Designing a nanobody against SpoVG

The target is SpoVG, a putative septation protein from bacteria. The site combines one face of a helix, a nearby strand and loop, and the tail of the chain.

Target sequence: MEITDVRVRKLTNTGKMRALVSVTLDDAFVVHDIKVIEGEKGLFIAMPSRKASDGIFRDIAHPINTETRNIMQKLILDSYIKSLDEPDDVVTSSKEAEKVEVLV

Starting nanobody: DVQLVESGGGVVQPGGSLRLSCVASGYSVRNMWLGWYRQAPGKEREKVAHIYLSGSTDYADSAKGRFTISRDESKNTVYLQMNSLRPEDTAAYYCRAITTYRPVVYWGQGTLVTVSS

Folding the sequences together gives this model.
């Protein structure tokens, strides 16, 4: 299984959630609504999930082993950081430009 | 709390080679986005190369085919191998790191590369 495309939509004013991400597998299957979240120990990804009848959130799609999760996370986070360096098709202002400059 | 120390700069003739090193402390290079930038006198600082968490790399057009970025996690070091150097490569070279903890940008103090006959 190969990740063949990663698309990142940066979010503003959403607290810890930094981006929504879509991942294409083998040029044939897409998983939507993967989230980049800024947690206590740094950035991580959260898979799309749904609240089950027992009130517990369960992932709709997820990697089933640690190696796959780590590879997916690295590729998604790499695409996220690249999106921060892109020319502005994002909602950027003079403050956002200053923020990006600090990140660089 | 993250510090970057560059080394390996110097004076070299056109066509020569240099390897720049950047030793990081305070955070592991395997959890950072790393890069090399350069600034020639009178010019703005420009990207030379990036290396990402996955190990993928990306280069400025001026560096493609001549420069190679790499990292060694055991030494917590990122390298820039520069081959086929030209006078226009003369600049101060800076290591840049962005941490995954809170995307904070760190710069080294720079190392000077001079390419002249």
């Amino acid at each position: 299984m190969e990740i063949t495309d990663v698309r990142v939509r940066k979010l503003t004013n959403t607290g810890k959630m930094r981006a929504l991400v879509s991942v294409t597998l083998d040029d044939a299957f897409v998983v939507h609504d993967i989230k980049v979240i800024e947690g206590e120990k740094g950035l991580f990804i959260a898979m799309p999930s749904r609240k089950a009848s027992d009130g517990i959130f369960r992932d709709i799609a997820h990697p089933i082993n640690t190696e796959t999760r780590n590879i997916m996370q690295k590729l998604i986070l790499d695409s996220y950081i690249k999106s921060l360096d892109e020319p502005d098709d994002v909602v950027t202002s003079s403050k956002e430009a200053e923020k990006v400059e600090v990140l660089v | 709390d993250v510090q970057l120390v560059e080394s390996g700069g110097g004076v070299v003739q056109p066509g020569g080679s240099l390897r720049l090193s950047c030793v990081a402390s305070g955070y592991s290079v395997r959890n950072m986005w790393l890069g090399w930038y350069r600034q020639a006198p009178g010019k703005e600082r420009e990207k030379v190369a990036h290396i990402y968490l996955s190990g993928s790399t990306d280069y400025a057009d001026s560096a493609k085919g001549r420069f190679t970025i790499s990292r060694d996690e055991s030494k917590n070091t990122v390298y820039l191998q520069m081959n086929s150097l030209r006078p226009e490569d003369t600049a101060a070279y800076y290591c840049r790191a962005i941490t995954t903890y809170r995307p904070v940008v760190y710069w080294g103090q720079g190392t000077l590369v001079t390419v002249s006959s």

Every structure and binding outcome here is computed, and none comes from an experiment. Residues are numbered sequentially along each chain, without an antibody scheme. Swaps are always in the binder, and each round is compared with the baseline, the best design so far.

Round 1. Binder Ser54 hydrogen-bonds to target Asp78, Ser56 grazes target Asp78 and Lys82, and Pro103 rests against target Leu43. What do Ser54→Lys, Ser56→Ala and Pro103→Ala do?

Prediction: Computed binding drops sharply, and no reliable pose emerges. Losing the Ser54 hydroxyl may matter, but the three swaps cannot be separated.

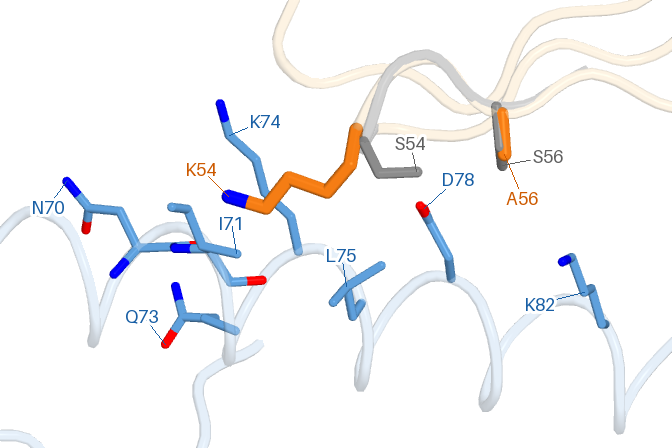
Ser54→Lys and Ser56→Ala near target Asp78 and Lys82, with old side chains gray, new ones orange and target residues blue. The close-ups each come from a single predicted structure, whose polar contacts are dashed; some don't hold up in repeat predictions, and the text doesn't count them.

Round 2. In CDR1, Trp33 covers target Leu77 and Ile81 and hydrogen-bonds to Asp78. Binder Ser56 skims the helix, and Arg96 brushes target Asp85. What follows from Trp33→Leu, Ser56→His and Arg96→Phe?

Prediction: The effect is strongly negative, leaving the binder's placement uncertain. Leucine lacks tryptophan's broad ring and hydrogen-bond donor, a plausible part of the cost.

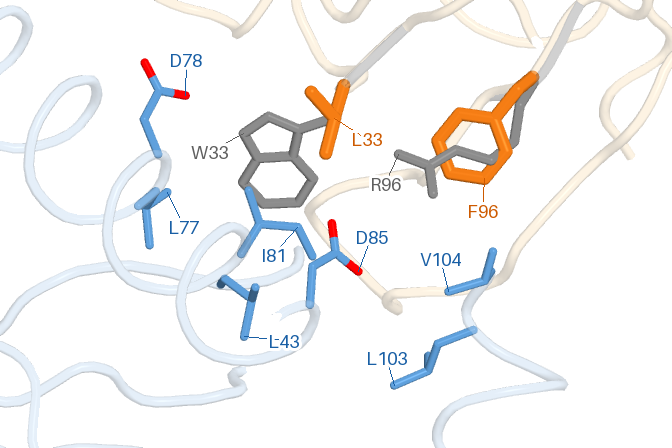
Trp33→Leu and Arg96→Phe near target Leu77, Asp78, Ile81 and Asp85.

Round 3. Binder Ser56 meets the helix only lightly, and Arg102 in CDR3 has no lasting target contact. How do Ser56→Gly and Arg102→Phe fare?

Prediction: Computed binding goes down. The pose shifts, Gly56 has no steady partner, and Phe102 only grazes target Glu38. Such marginal contacts do not explain the loss.

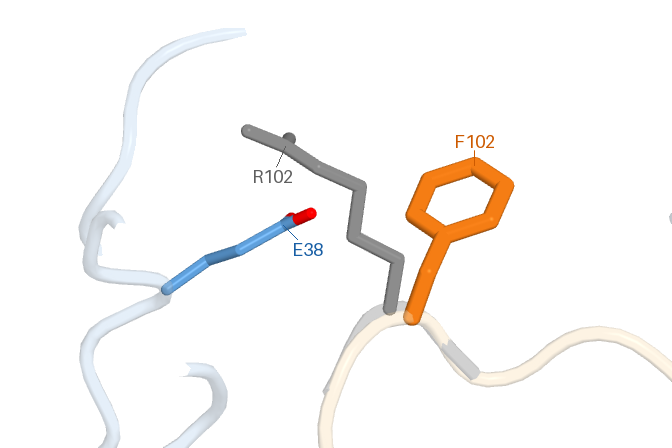
Arg102→Phe beside target Glu38.

Round 4. In CDR3, Ile98 lies against target Ile81 and Tyr101 against target Lys41. What happens with Ile98→Tyr and Tyr101→Ser?

Prediction: The effect is negative. Tyr98 still meets Ile81, but Ser101 scarcely reaches target Lys41 and Gly42. The binder shifts, bringing its Pro103 against target Glu38 while its Tyr52 and Leu53 lose some helix contacts. A looser fit on both loop and helix may be responsible.

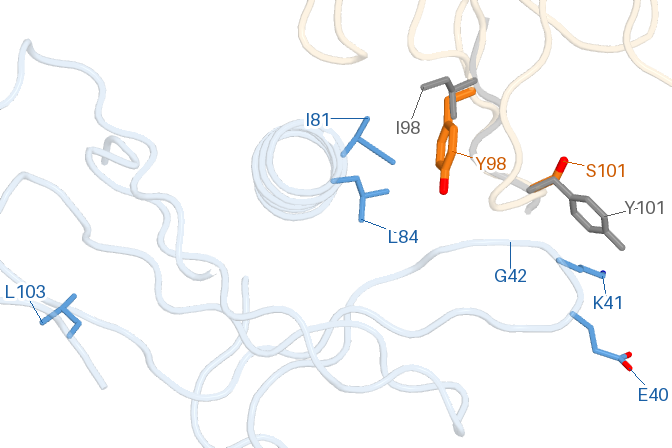
Ile98→Tyr and Tyr101→Ser near target Lys41, Gly42 and Ile81.

Round 5. Leu53 in CDR2 nestles among target Lys74, Leu77 and Asp78, with a backbone hydrogen bond to Asp78. Binder Arg102 has no steady partner. What about Leu53→Gly with Arg102→Thr?

Prediction: Computed binding falls steeply, without a dependable pose. Glycine probably leaves a gap against the helix and makes the loop more flexible, though the other swap may contribute.

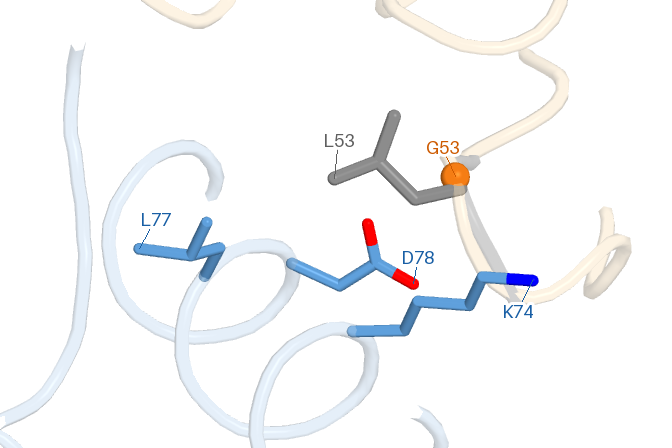
Leu53→Gly beside target Lys74, Leu77 and Asp78.

Round 6. Tyr52 in CDR2 lies across target Asp78, Ile81 and Lys82. What does Tyr52→Trp do alone?

Prediction: The effect is large and negative, so the starting design remains the baseline. Tryptophan touches the same residues in a shifted pose, and binder Ser54 gains contact with target Leu75. These contacts do not account for the drop.

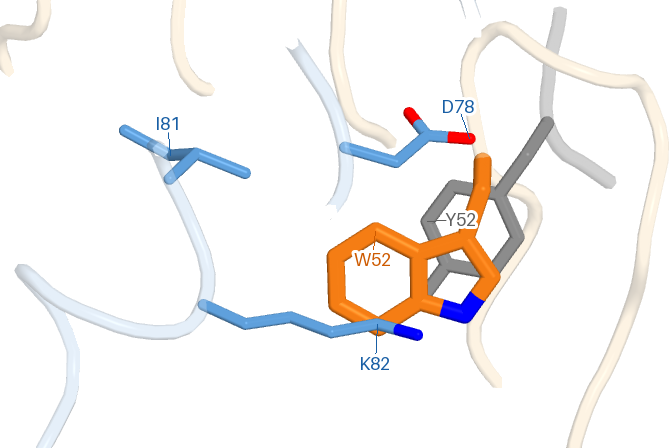
Tyr52→Trp beside target Asp78, Ile81 and Lys82.

Round 7. Asn31 in CDR1 has no stable contact, while binder Ile98 and Pro103 meet target Ile81 and Leu43, respectively. How do Asn31→Tyr, Ile98→Val and Pro103→Leu fare?

Prediction: Computed binding goes up, and all three swaps enter the baseline. In the shifted pose, Tyr31 has no steady partner, Val98 only brushes Ile81, and binder Leu53 stops packing against target Asp78. The new Leu103 may suit the hydrophobic target Leu43 better than proline does, but no swap can be credited alone.

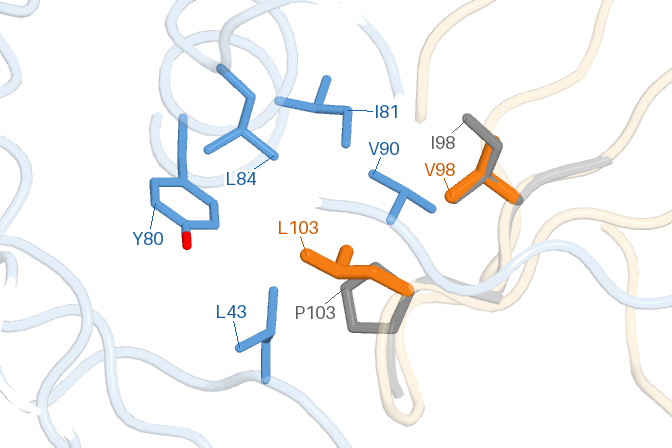
Pro103→Leu and Ile98→Val near target Leu43 and Ile81.

Round 8. Arg30 in CDR1 makes no persistent contact with the target. What does Arg30→Glu change?

Prediction: The effect is positive, and Glu30 joins the baseline. It lies against target Lys74 and forms a salt bridge with it, while the pose adjusts and binder Leu53 regains its packing against target Asp78. Replacing a positive charge with a negative one near a lysine is the likely benefit.

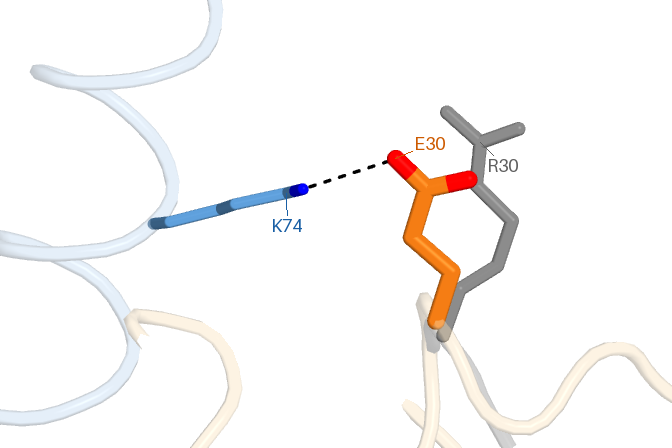
Arg30→Glu beside target Lys74.

Round 9. Val105 in CDR3 touches Leu103 of the target's tail. What comes of Val105→Ile?

Prediction: Computed binding is about the same, and the baseline stands. The pose shifts and Ile105 holds no steady contact, suggesting that this particular link to the tail matters little.

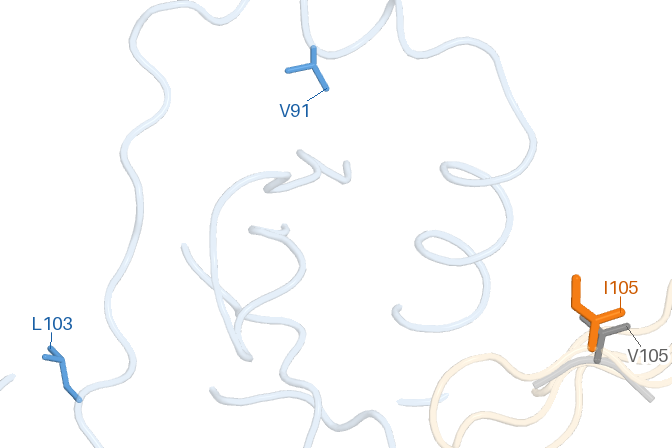
Val105→Ile near target Val91 and Leu103.

Round 10. Binder Tyr52 still spans target Asp78, Ile81 and Lys82, while Asp58, also in CDR2, has no regular partner. What results from Tyr52→Trp with Asp58→Glu?

Prediction: Computed binding rises, and both swaps are kept. Trp52 retains the helix contacts and adds target Val104. As the pose shifts, binder Trp33 also meets Val104, and binder Lys47 and Tyr27 hydrogen-bond to the backbones of target Val104 and Lys41, respectively. Glu58 makes no steady contact. Given round 6, the larger ring may help only when it reaches the tail, which Glu58 or the swaps already adopted might allow.

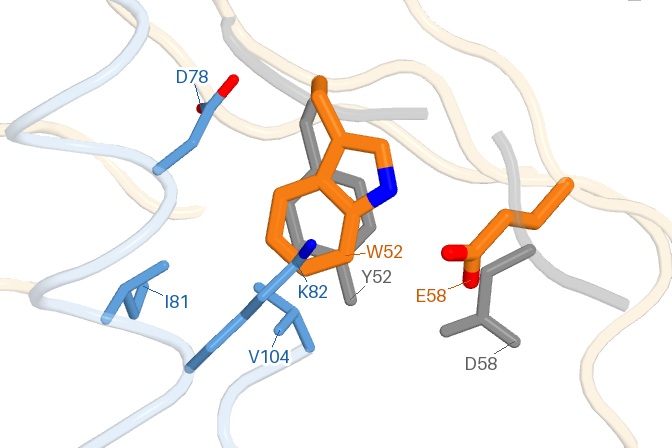
Tyr52→Trp and Asp58→Glu with target Asp78, Ile81, Lys82 and Val104.

Round 11. Binder Glu30 pairs with target Lys74, Trp52 bridges helix and tail, and the backbone of Arg102 now hydrogen-bonds to target Glu38. What do Glu30→Tyr, Trp52→Glu and Arg102→Lys do?

Prediction: The effect is strongly negative, and no trustworthy pose is found. Likely contributors are the lost aromatic surface at position 52 and the acid placed beside target Asp78.

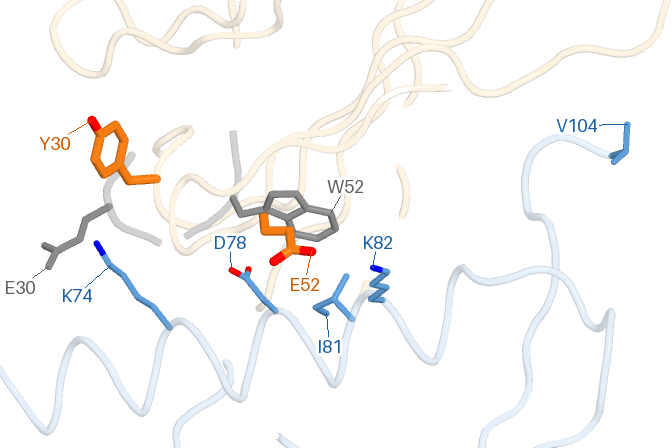
Trp52→Glu and Glu30→Tyr near target Lys74, Asp78 and Val104.

Round 12. Binder Tyr31 now grazes target Asn70, Gln73 and Lys74, and Arg96 hydrogen-bonds to the backbone of target Val102 and Leu103. What about Tyr31→Thr with Arg96→Phe?

Prediction: Computed binding goes far down. Thr31 has no steady contact, and Phe96 lies against the same tail residues but cannot hydrogen-bond to them. Binder Tyr37 and Trp33 gain tail contacts, yet Trp33 loses packing against target Asp78 and Val104, as does binder Glu30 against Lys74. Arginine may help hold the tail in place.

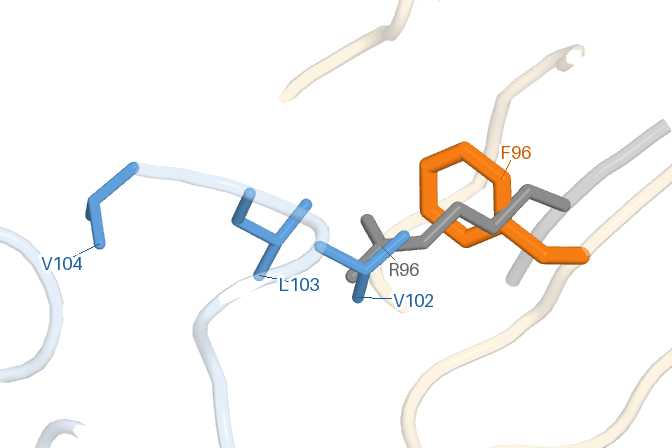
Arg96→Phe beside target Val102, Leu103 and Val104.

Round 13. Binder Tyr31 lightly touches target Asn70, Gln73 and Lys74. What happens with Tyr31→Asn?

Prediction: The effect is roughly neutral, and the baseline keeps Tyr31. Asn31 has no lasting contact, and binder Glu30 loses its packing and salt bridge with target Lys74. Neither the tyrosine nor that bridge seems essential here, so round 8's gain may partly reflect removing arginine.

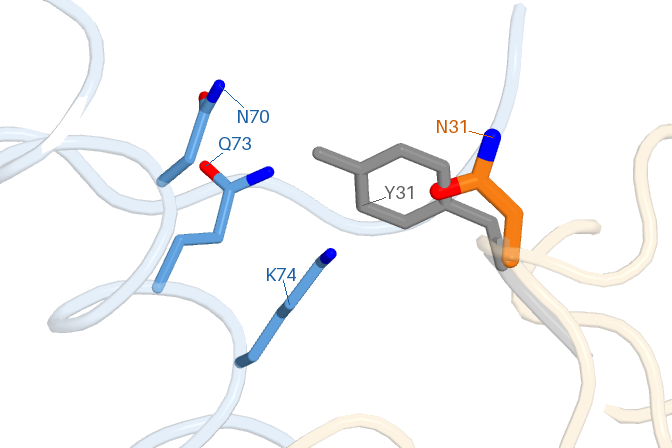
Tyr31→Asn near target Asn70, Gln73 and Lys74.

Round 14. In CDR3, Thr100 pairs backbone to backbone with target Leu43, and binder Leu103 rests on that same residue. How do Thr100→Lys and Leu103→Glu fare?

Prediction: Computed binding drops heavily. Lys100 keeps the backbone bond and adds contacts with target Gly42 and Leu43, while Glu103 trades Leu43 for target Leu84 and a salt bridge to target Arg18. Binder Lys47 and Trp52 lose target Val104, and Trp33 loses packing against Asp78. The new charges may suit this hydrophobic patch poorly, despite the added contacts.

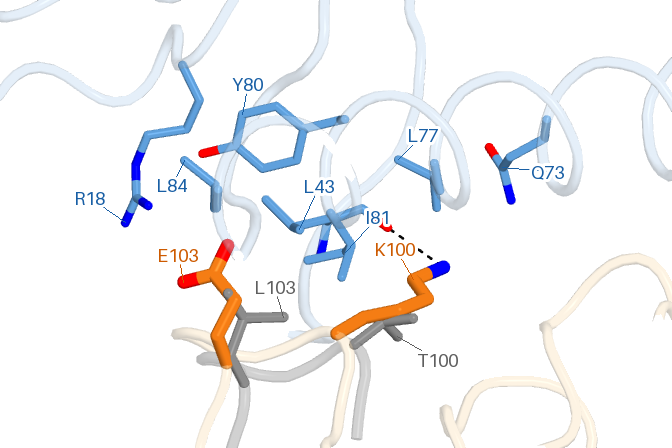
Thr100→Lys and Leu103→Glu near target Arg18, Leu43 and Leu84.

Round 15. Binder Leu53 sits against target Lys74, Leu77 and Asp78, and Tyr101 covers target Glu40, Lys41 and Gly42. What follows from Leu53→Asn and Tyr101→Glu?

Prediction: A large negative effect results, with no convincing pose. Both swaps remove nonpolar surface, and the new glutamate may repel target Glu40.

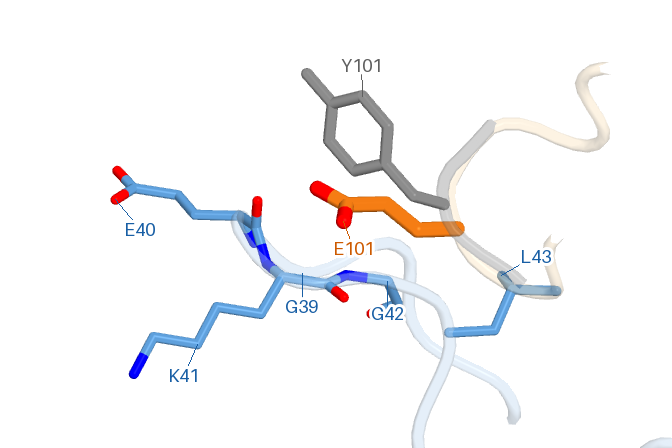
Tyr101→Glu beside target Glu40, Lys41 and Gly42.

Round 16. Binder Trp52 touches the helix and target Val104, while Thr100 bonds to the backbone of target Leu43. What do Trp52→Tyr and Thr100→Ser do?

Prediction: Computed binding falls a long way, and the baseline is unchanged. Ser100 keeps the backbone bond and Tyr52 the helix contacts, but the pose shifts. Binder positions 33, 47 and 52 all lose Val104, and Trp33 loses packing against target Asp78. A weaker hold on the tail is a likely cause, although threonine's missing methyl group may also count.

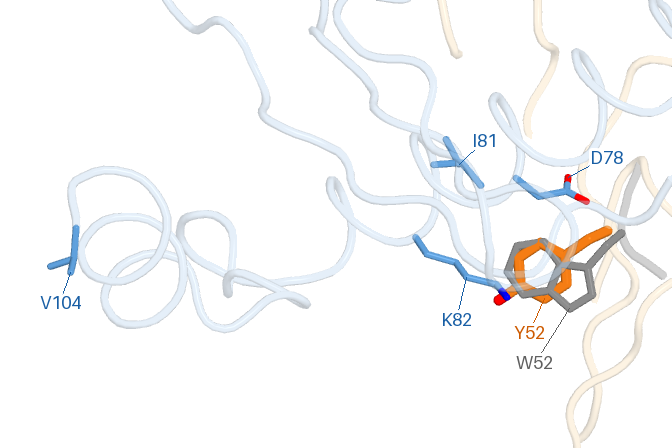
Trp52→Tyr near target Asp78, Ile81, Lys82 and Val104.

The best design comes from round 10 and carries Arg30→Glu, Asn31→Tyr, Tyr52→Trp, Asp58→Glu, Ile98→Val and Pro103→Leu. Its predicted binding is far better than the starting design's, and its interface is modelled with confidence.

Final sequence: DVQLVESGGGVVQPGGSLRLSCVASGYSVEYMWLGWYRQAPGKEREKVAHIWLSGSTEYADSAKGRFTISRDESKNTVYLQMNSLRPEDTAAYYCRAVTTYRLVVYWGQGTLVTVSS

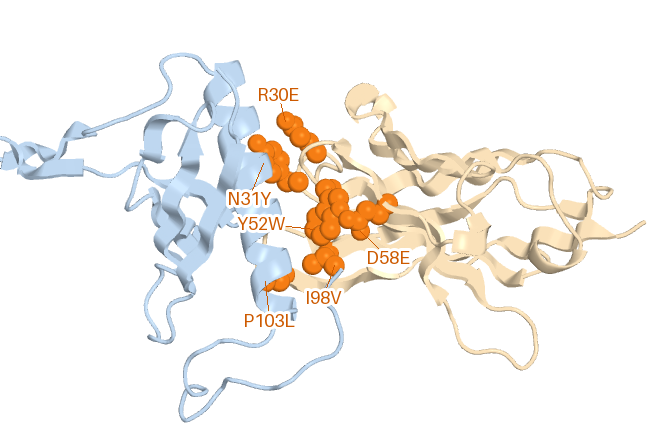
The final complex, with the target pale blue, the binder pale orange and side chains that differ from the start as orange spheres.

Against SpoVG, the predictions favor broad nonpolar cover of target Leu77 and Ile81 by binder Trp33, Trp52 and Leu53, with hydrogen bonds to target Asp78 from Trp33, Ser54 and the CDR2 backbone. Near target Lys74, they prefer glutamate to arginine at binder position 30. Along the strand and loop, the favored binder pairs the Thr100 backbone with target Leu43, sets its own Leu103 against that residue, and lays aromatic Tyr101 over target Glu40 to Gly42.

The predictions also favor holding the target's tail through hydrogen-bond donors at binder Lys47 and Arg96, and Trp52 appears useful only where it reaches target Val104. They disfavor designs that shrink the nonpolar side chains at binder positions 33, 53 or 101, or put charges at 52, 54, 100, 101 or 103, though each of these warnings rests on swaps made in combination.